Side-chain swaps in a minibinder against a cyanobacterial UPF0175 family protein

Target, a UPF0175 family protein from Cyanophyceae: MQITIDVPDNVAQRLSAEWGDVSHRLLEILVAEAYRSGIITAPEVCQILQLPSRLETHTFLKRMKVYLNHEGSEQLVNDIQTLLQELKTH

Starting design, an 89-residue minibinder: SSEEFRREVRAIRSANVKELIMWTKYIAEDILAMKRSGSGTDEQKRELSELLKLLREQLREYREAGEGDPEIIDRIIEIIDELIEIVAA

Modelled complex:
Amino acid sequence: MQITIDVPDNVAQRLSAEWGDVSHRLLEILVAEAYRSGIITAPEVCQILQLPSRLETHTFLKRMKVYLNHEGSEQLVNDIQTLLQELKTH
Amino acid sequence: SSEEFRREVRAIRSANVKELIMWTKYIAEDILAMKRSGSGTDEQKRELSELLKLLREQLREYREAGEGDPEIIDRIIEIIDELIEIVAA
């Protein structure tokens, strides 16, 4: 599926100047937010961004500051507990 | 690959407590993907098991040193123990 968005020309020009490949940068931002929201997993991040390994995927998520803004260790442990319950039902 | 596994081992050995918890989440997600797809070689499962054991070892060291929240560390170690059993099954 393709997703198309309208961006004012002056804003698009500034984004292109800062990011270079705007489409790729938007995909990175989308994927990082989808991961933070629990919509996708790290293997799916790896597949979507075509990263060469698990380590590069974890490096990407760290670079995008997925865990810095909203996450204390309590929330992170709760997320892992949810994953564990999913593993037990499969 | 062995080279990539050694890089992951080095990353975990230099990680702080929060990074160790993040690594645990990443590995849990890998295990889930393997279960959902019915895939995973014996070598991949052994590598994940070894990373989990290393995470547990590092967290125990922080726990003994009094670094980090002891309740959080104890909870994540319990989860790691269960993940080790699941990946071995």

The site has two parts. One runs from target Tyr35 to Tyr67 and mixes aromatic and aliphatic side chains with the charges of Arg54, Glu56 and Lys62. The other is the target's C-terminal helical stretch, where Leu76, Val77, Ile80, Leu83, Leu84 and Leu87 form a hydrophobic strip. The binder's second helix spans both parts, while its first helix sits beside target residues 53 to 56 and its fourth follows the strip. All structures and outcomes here are computed predictions, untested by experiment.

1. Binder Ile76, which rests on target Ile80 from the fourth helix, is swapped to Asn. This is expected to leave affinity about intact, and the starting design remains the current lead. Asn76 only grazes target Val77 and Ile80, while binder Ile86 picks up target Leu87. Other binder residues also cover Ile80, which may explain the tolerance.

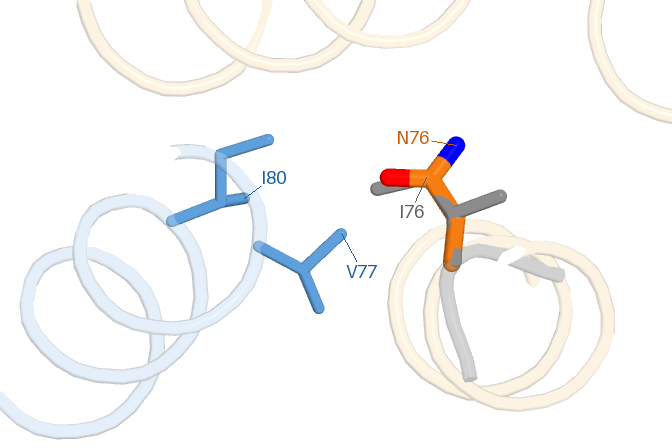
Ile76 to Asn beside target Val77 and Ile80, with the old side chain in gray, the new one in orange and target residues in blue. In every panel, a dashed line is a polar contact in that particular model; some don't hold up in repeat predictions, and the text doesn't count them.

2. Glu82 to Leu replaces a fourth-helix residue that lies against target Leu84 and forms a salt bridge with Lys88. With this swap applied, predicted binding is maintained, and the current lead stays. Leucine keeps the Leu84 contact without the charge pair, suggesting that this peripheral bridge adds little.

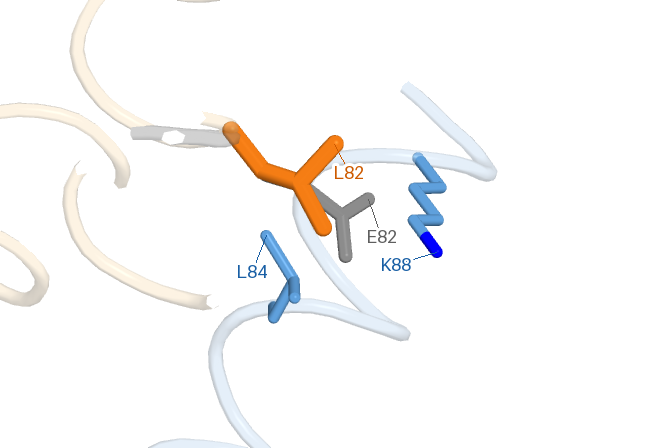
Glu82 to Leu, with target Leu84 and Lys88.

3. Glu8 to Asp shortens a first-helix side chain that pairs with target Arg54 and touches Leu55. Given this swap, the binder is predicted to bind much as before, so it is not carried forward. Asp8 keeps the salt bridge but no longer reaches Leu55. Charge seems to matter more than length here.

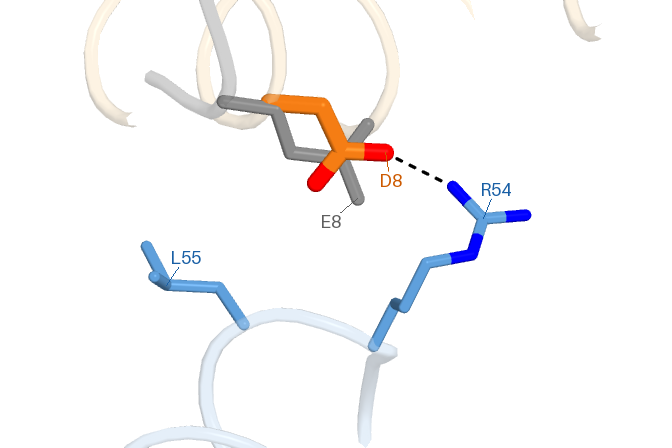
Glu8 to Asp, with target Arg54 and Leu55.

4. Glu8 to Lys reverses the charge of the same binder residue, the partner of target Arg54 and Leu55. This mutant is modelled as a worse binder. Lys8 loses the salt bridge and only brushes Leu55. The likely cost is trading an attraction for a positive charge near the arginine.

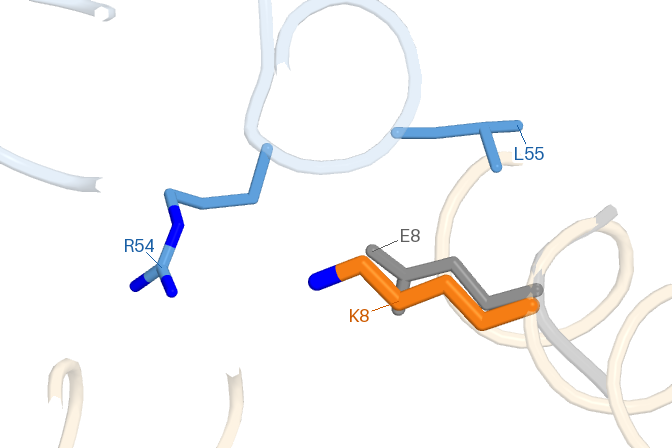
Glu8 to Lys, with target Arg54 and Leu55.

5. Trp23 to Val removes a large ring in the second helix that lies against target Leu55 and His58. In terms of predicted binding, this is a step backward from the current lead. Val23 touches target Arg54 instead, and nearby contacts shift, with binder Arg7 also leaving Leu55. Valine is probably too small to cover the surface that the indole did.

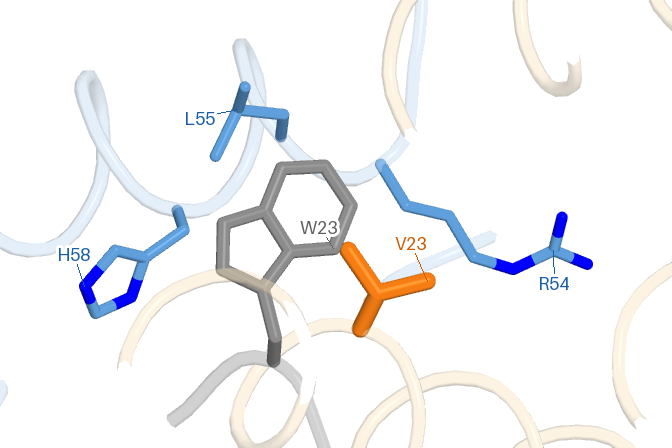
Trp23 to Val among target Arg54, Leu55 and His58.

6. Glu29 to Ile alters the middle of the second helix. The glutamate hydrogen-bonds to target Tyr35 and the backbone of Ala42, nestling among Tyr35, Thr41 and Leu83. The swap is expected to lower affinity. Ile29 retains only Leu83, and binder Trp23 and Tyr26 lose target His58 and Leu61, respectively. A hydrocarbon side chain cannot accept hydrogen bonds, which likely accounts for the loss.

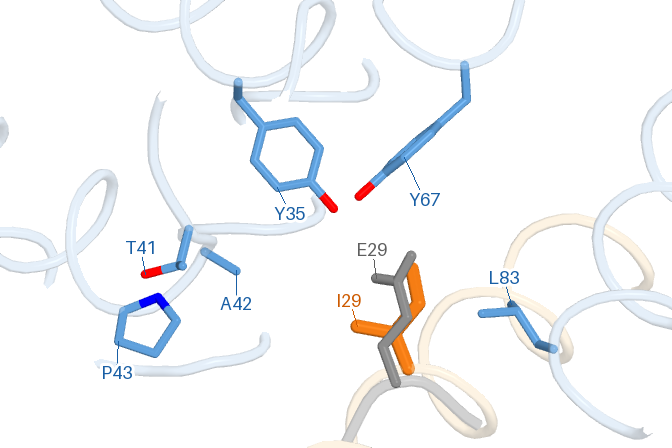
Glu29 to Ile, with target Tyr35, Thr41, Ala42 and Leu83.

7. Lys18 to Leu changes the start of the second helix, where the lysine hydrogen-bonds to the backbone of target Tyr67 and Glu71. With it applied, predicted binding is enhanced, and this mutant becomes the current lead. Leu18 makes light contact with target Tyr67, Ser73 and Leu76, and binder Lys35 gains a hydrogen bond to the backbone of target Leu87. Such modest contacts do not fully explain the gain. Leucine may be cheaper to remove from water than a charged amine in this partly hydrophobic spot.

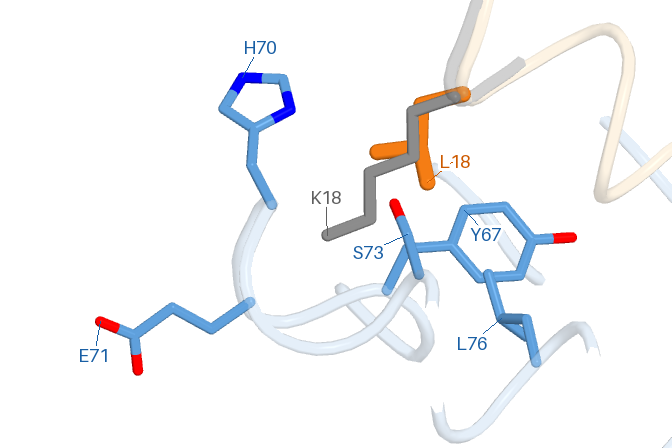
Lys18 to Leu, with target Tyr67, Glu71, Ser73 and Leu76.

8. Glu29 to Lys, made with Leu18 now in place, puts a positive charge where the binder hydrogen-bonds to target Tyr35 and Ala42. If the binder is given this swap, it is predicted to bind far worse. Lys29 touches only target Leu83. Its amine donates hydrogen bonds, whereas this spot appears to need an acceptor.

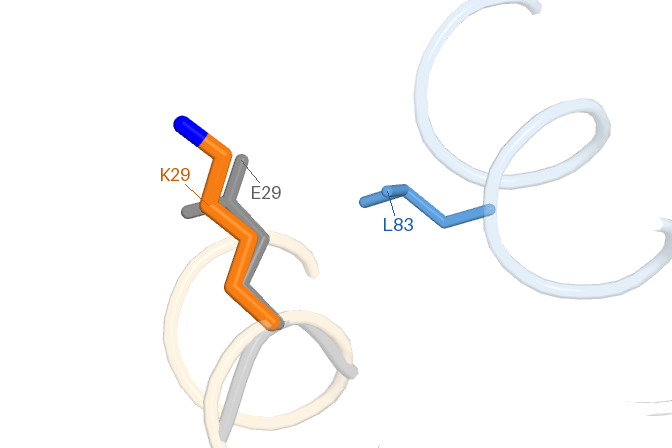
Glu29 to Lys near target Leu83, with the old binder laid onto the new pose.

9. Glu8 to Lys is tried on the current lead, where the glutamate still pairs with target Arg54. The prediction is a worse binder. Lys8 has only glancing contact with target Arg54 and Leu55, and binder Tyr26 loses target Leu61. The same result in two backgrounds supports a preference for negative charge opposite Arg54.

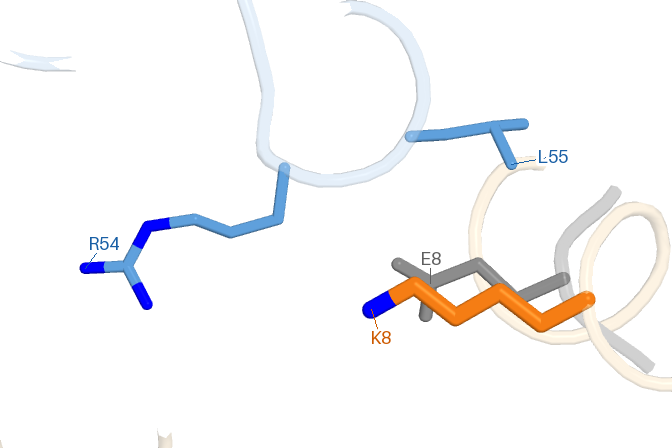
Glu8 to Lys beside target Arg54 and Leu55.

10. Lys25 to Val replaces a second-helix residue that forms a salt bridge with target Asp79 and leans on Ile80. For modelled binding, this is a setback relative to the current lead. Val25 keeps Ile80 and adds target Leu76, but the extra hydrophobic contact apparently does not repay the lost charge pair. Valine's low helix propensity may also contribute.

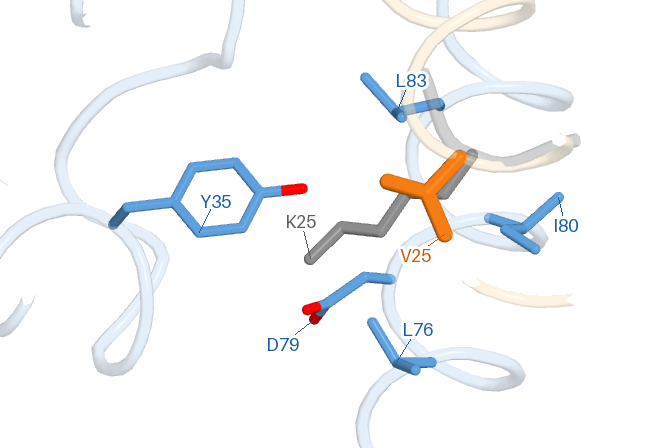
Lys25 to Val, with target Leu76, Asp79 and Ile80.

11. Glu29 to Leu puts a nonpolar side chain of similar size at the binder position that bonds to target Tyr35 and Ala42. It is expected to lower affinity sharply. Leu29 sits against target Pro43 and Leu83 with neither hydrogen bond, so filling the space does not seem to be enough.

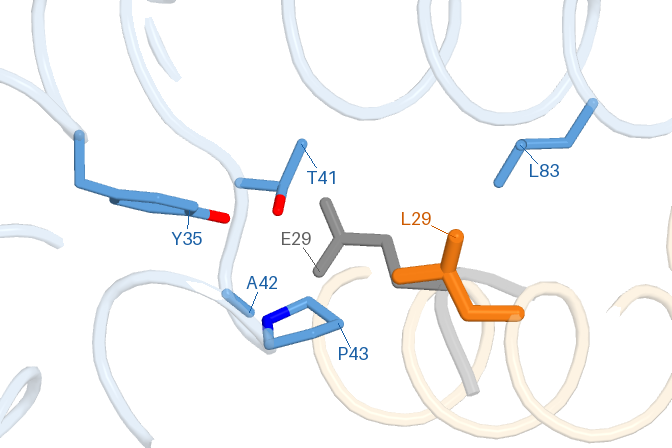
Glu29 to Leu, with target Tyr35, Thr41, Ala42, Pro43 and Leu83.

12. Glu29 to Ala trims to a methyl group the binder side chain that reaches target Tyr35, Thr41, Ala42 and Leu83. With this swap, computed binding is reduced. Ala29 touches only target Pro43, and binder Tyr26 loses target His58 and Leu61. Since even a small residue does harm, the missing carboxylate is a likelier common cause than crowding.

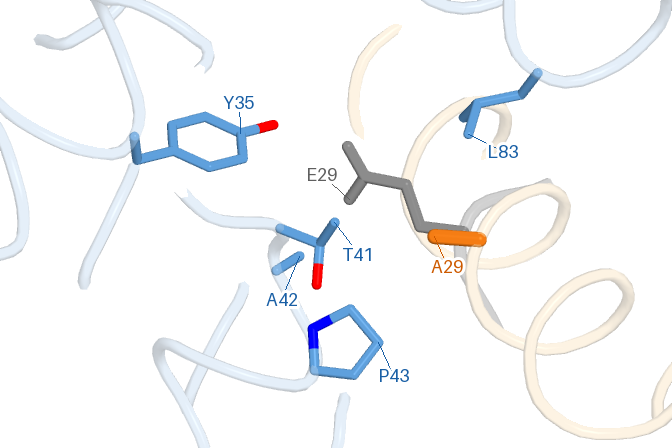
Glu29 to Ala, with target Tyr35, Thr41, Ala42, Pro43 and Leu83.

13. Glu19 to Ile replaces an acid early in the second helix that forms a salt bridge with target Lys62. Given this swap, the binder is expected to bind far worse. The mutant cannot be placed reliably on the target, so its contacts are unknown. The bridge may help position this end of the helix, though one swap cannot establish that.

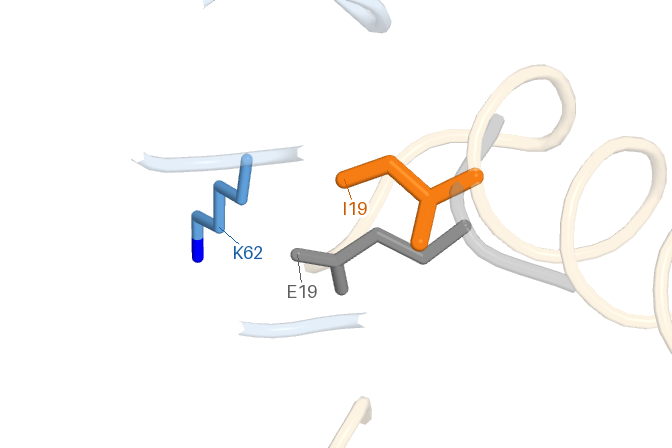
Glu19 to Ile, with target Lys62.

14. Glu29 to Arg substitutes a long basic side chain for the binder's link to target Tyr35 and the Ala42 backbone. This mutant is modelled as a much poorer binder. Arg29 touches target Tyr35 and Leu83 and bonds to the Tyr35 backbone, but both original hydrogen bonds are gone, and binder Met22 shifts off target Leu76. As with lysine, a donor apparently cannot stand in for the carboxylate.

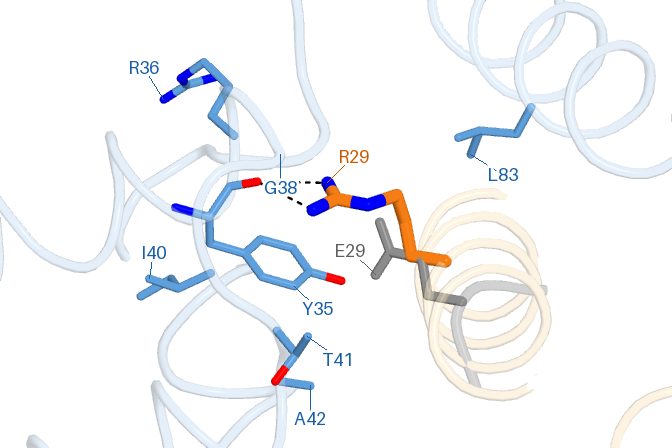
Glu29 to Arg, with target Tyr35, Thr41, Ala42 and Leu83.

15. Tyr26 to Leu changes a second-helix residue that contacts target His58, Leu61 and Tyr67 and hydrogen-bonds to the last of these. In terms of predicted binding, it is an improvement, and the mutant becomes the current lead. Leu26 lies against target Ala42, Arg54, Thr57 and His58. Around it, binder Leu18, Glu19 and Met22 gain contact with target Tyr67, His58 and Leu61, respectively. The smaller side chain may let the helix settle more snugly, outweighing the lost hydrogen bond.

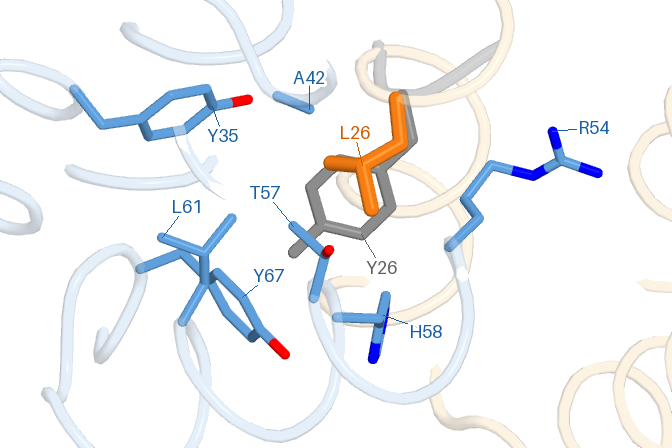
Tyr26 to Leu among target Ala42, Arg54, Thr57, His58, Leu61 and Tyr67.

16. Glu82 to Gln neutralizes the binder residue that touches target Leu84 and pairs with Lys88. It is expected to leave affinity about the same and is not kept. Gln82 stays on Leu84 and hydrogen-bonds to Lys88, while binder Asp69 gains a hydrogen bond to target His70. Together with the leucine mutant at this position, this suggests the charge is dispensable.

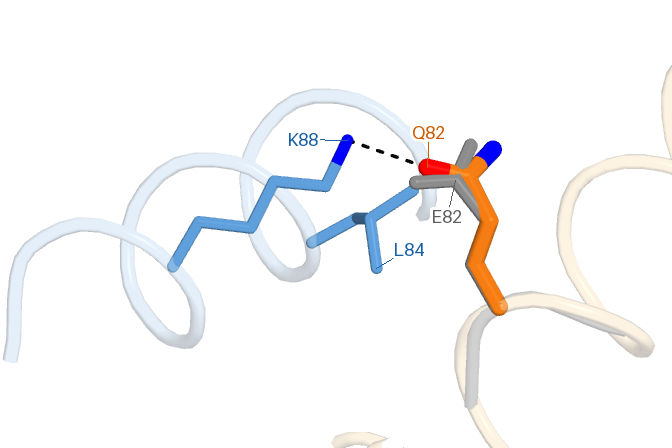
Glu82 to Gln, with target Leu84 and Lys88.

The best design overall carries Lys18 to Leu and Tyr26 to Leu, and is predicted to bind far better than the start, with a confidently modelled interface.

Final design: SSEEFRREVRAIRSANVLELIMWTKLIAEDILAMKRSGSGTDEQKRELSELLKLLREQLREYREAGEGDPEIIDRIIEIIDELIEIVAA

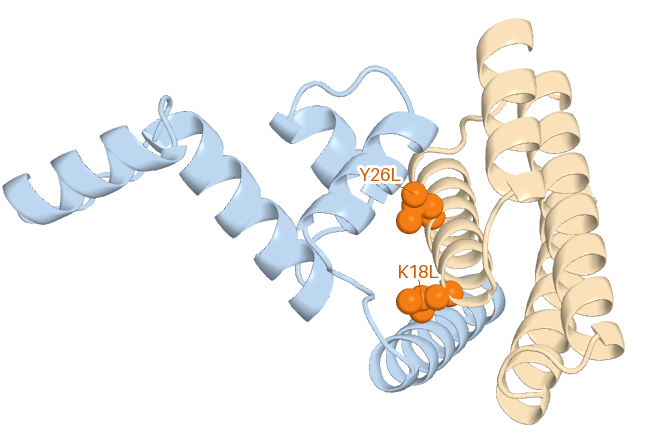
The final complex, with the target in pale blue, the binder in pale orange and the side chains changed by Lys18 to Leu and Tyr26 to Leu as orange spheres.

The predictions favor a binder whose second helix combines close hydrophobic fit with specific polar partners. They favor leucine at binder positions 18 and 26, and a large side chain such as Trp23 over target Leu55 and His58. Binder Glu29, bonded to target Tyr35 and the Ala42 backbone, is the best-supported requirement, since Ile and Ala lower predicted binding and Leu, Lys and Arg lower it greatly. Charge pairing is also favored, with Glu or Asp at binder position 8 for target Arg54, Glu19 for target Lys62, and Lys25 for target Asp79. The fourth helix appears more forgiving at positions 76 and 82, although no swap there helped. The changes to avoid, on these predictions, are a positive charge at 8 or 29, a small residue at 23, and hydrophobic replacements at 19, 25 and 29.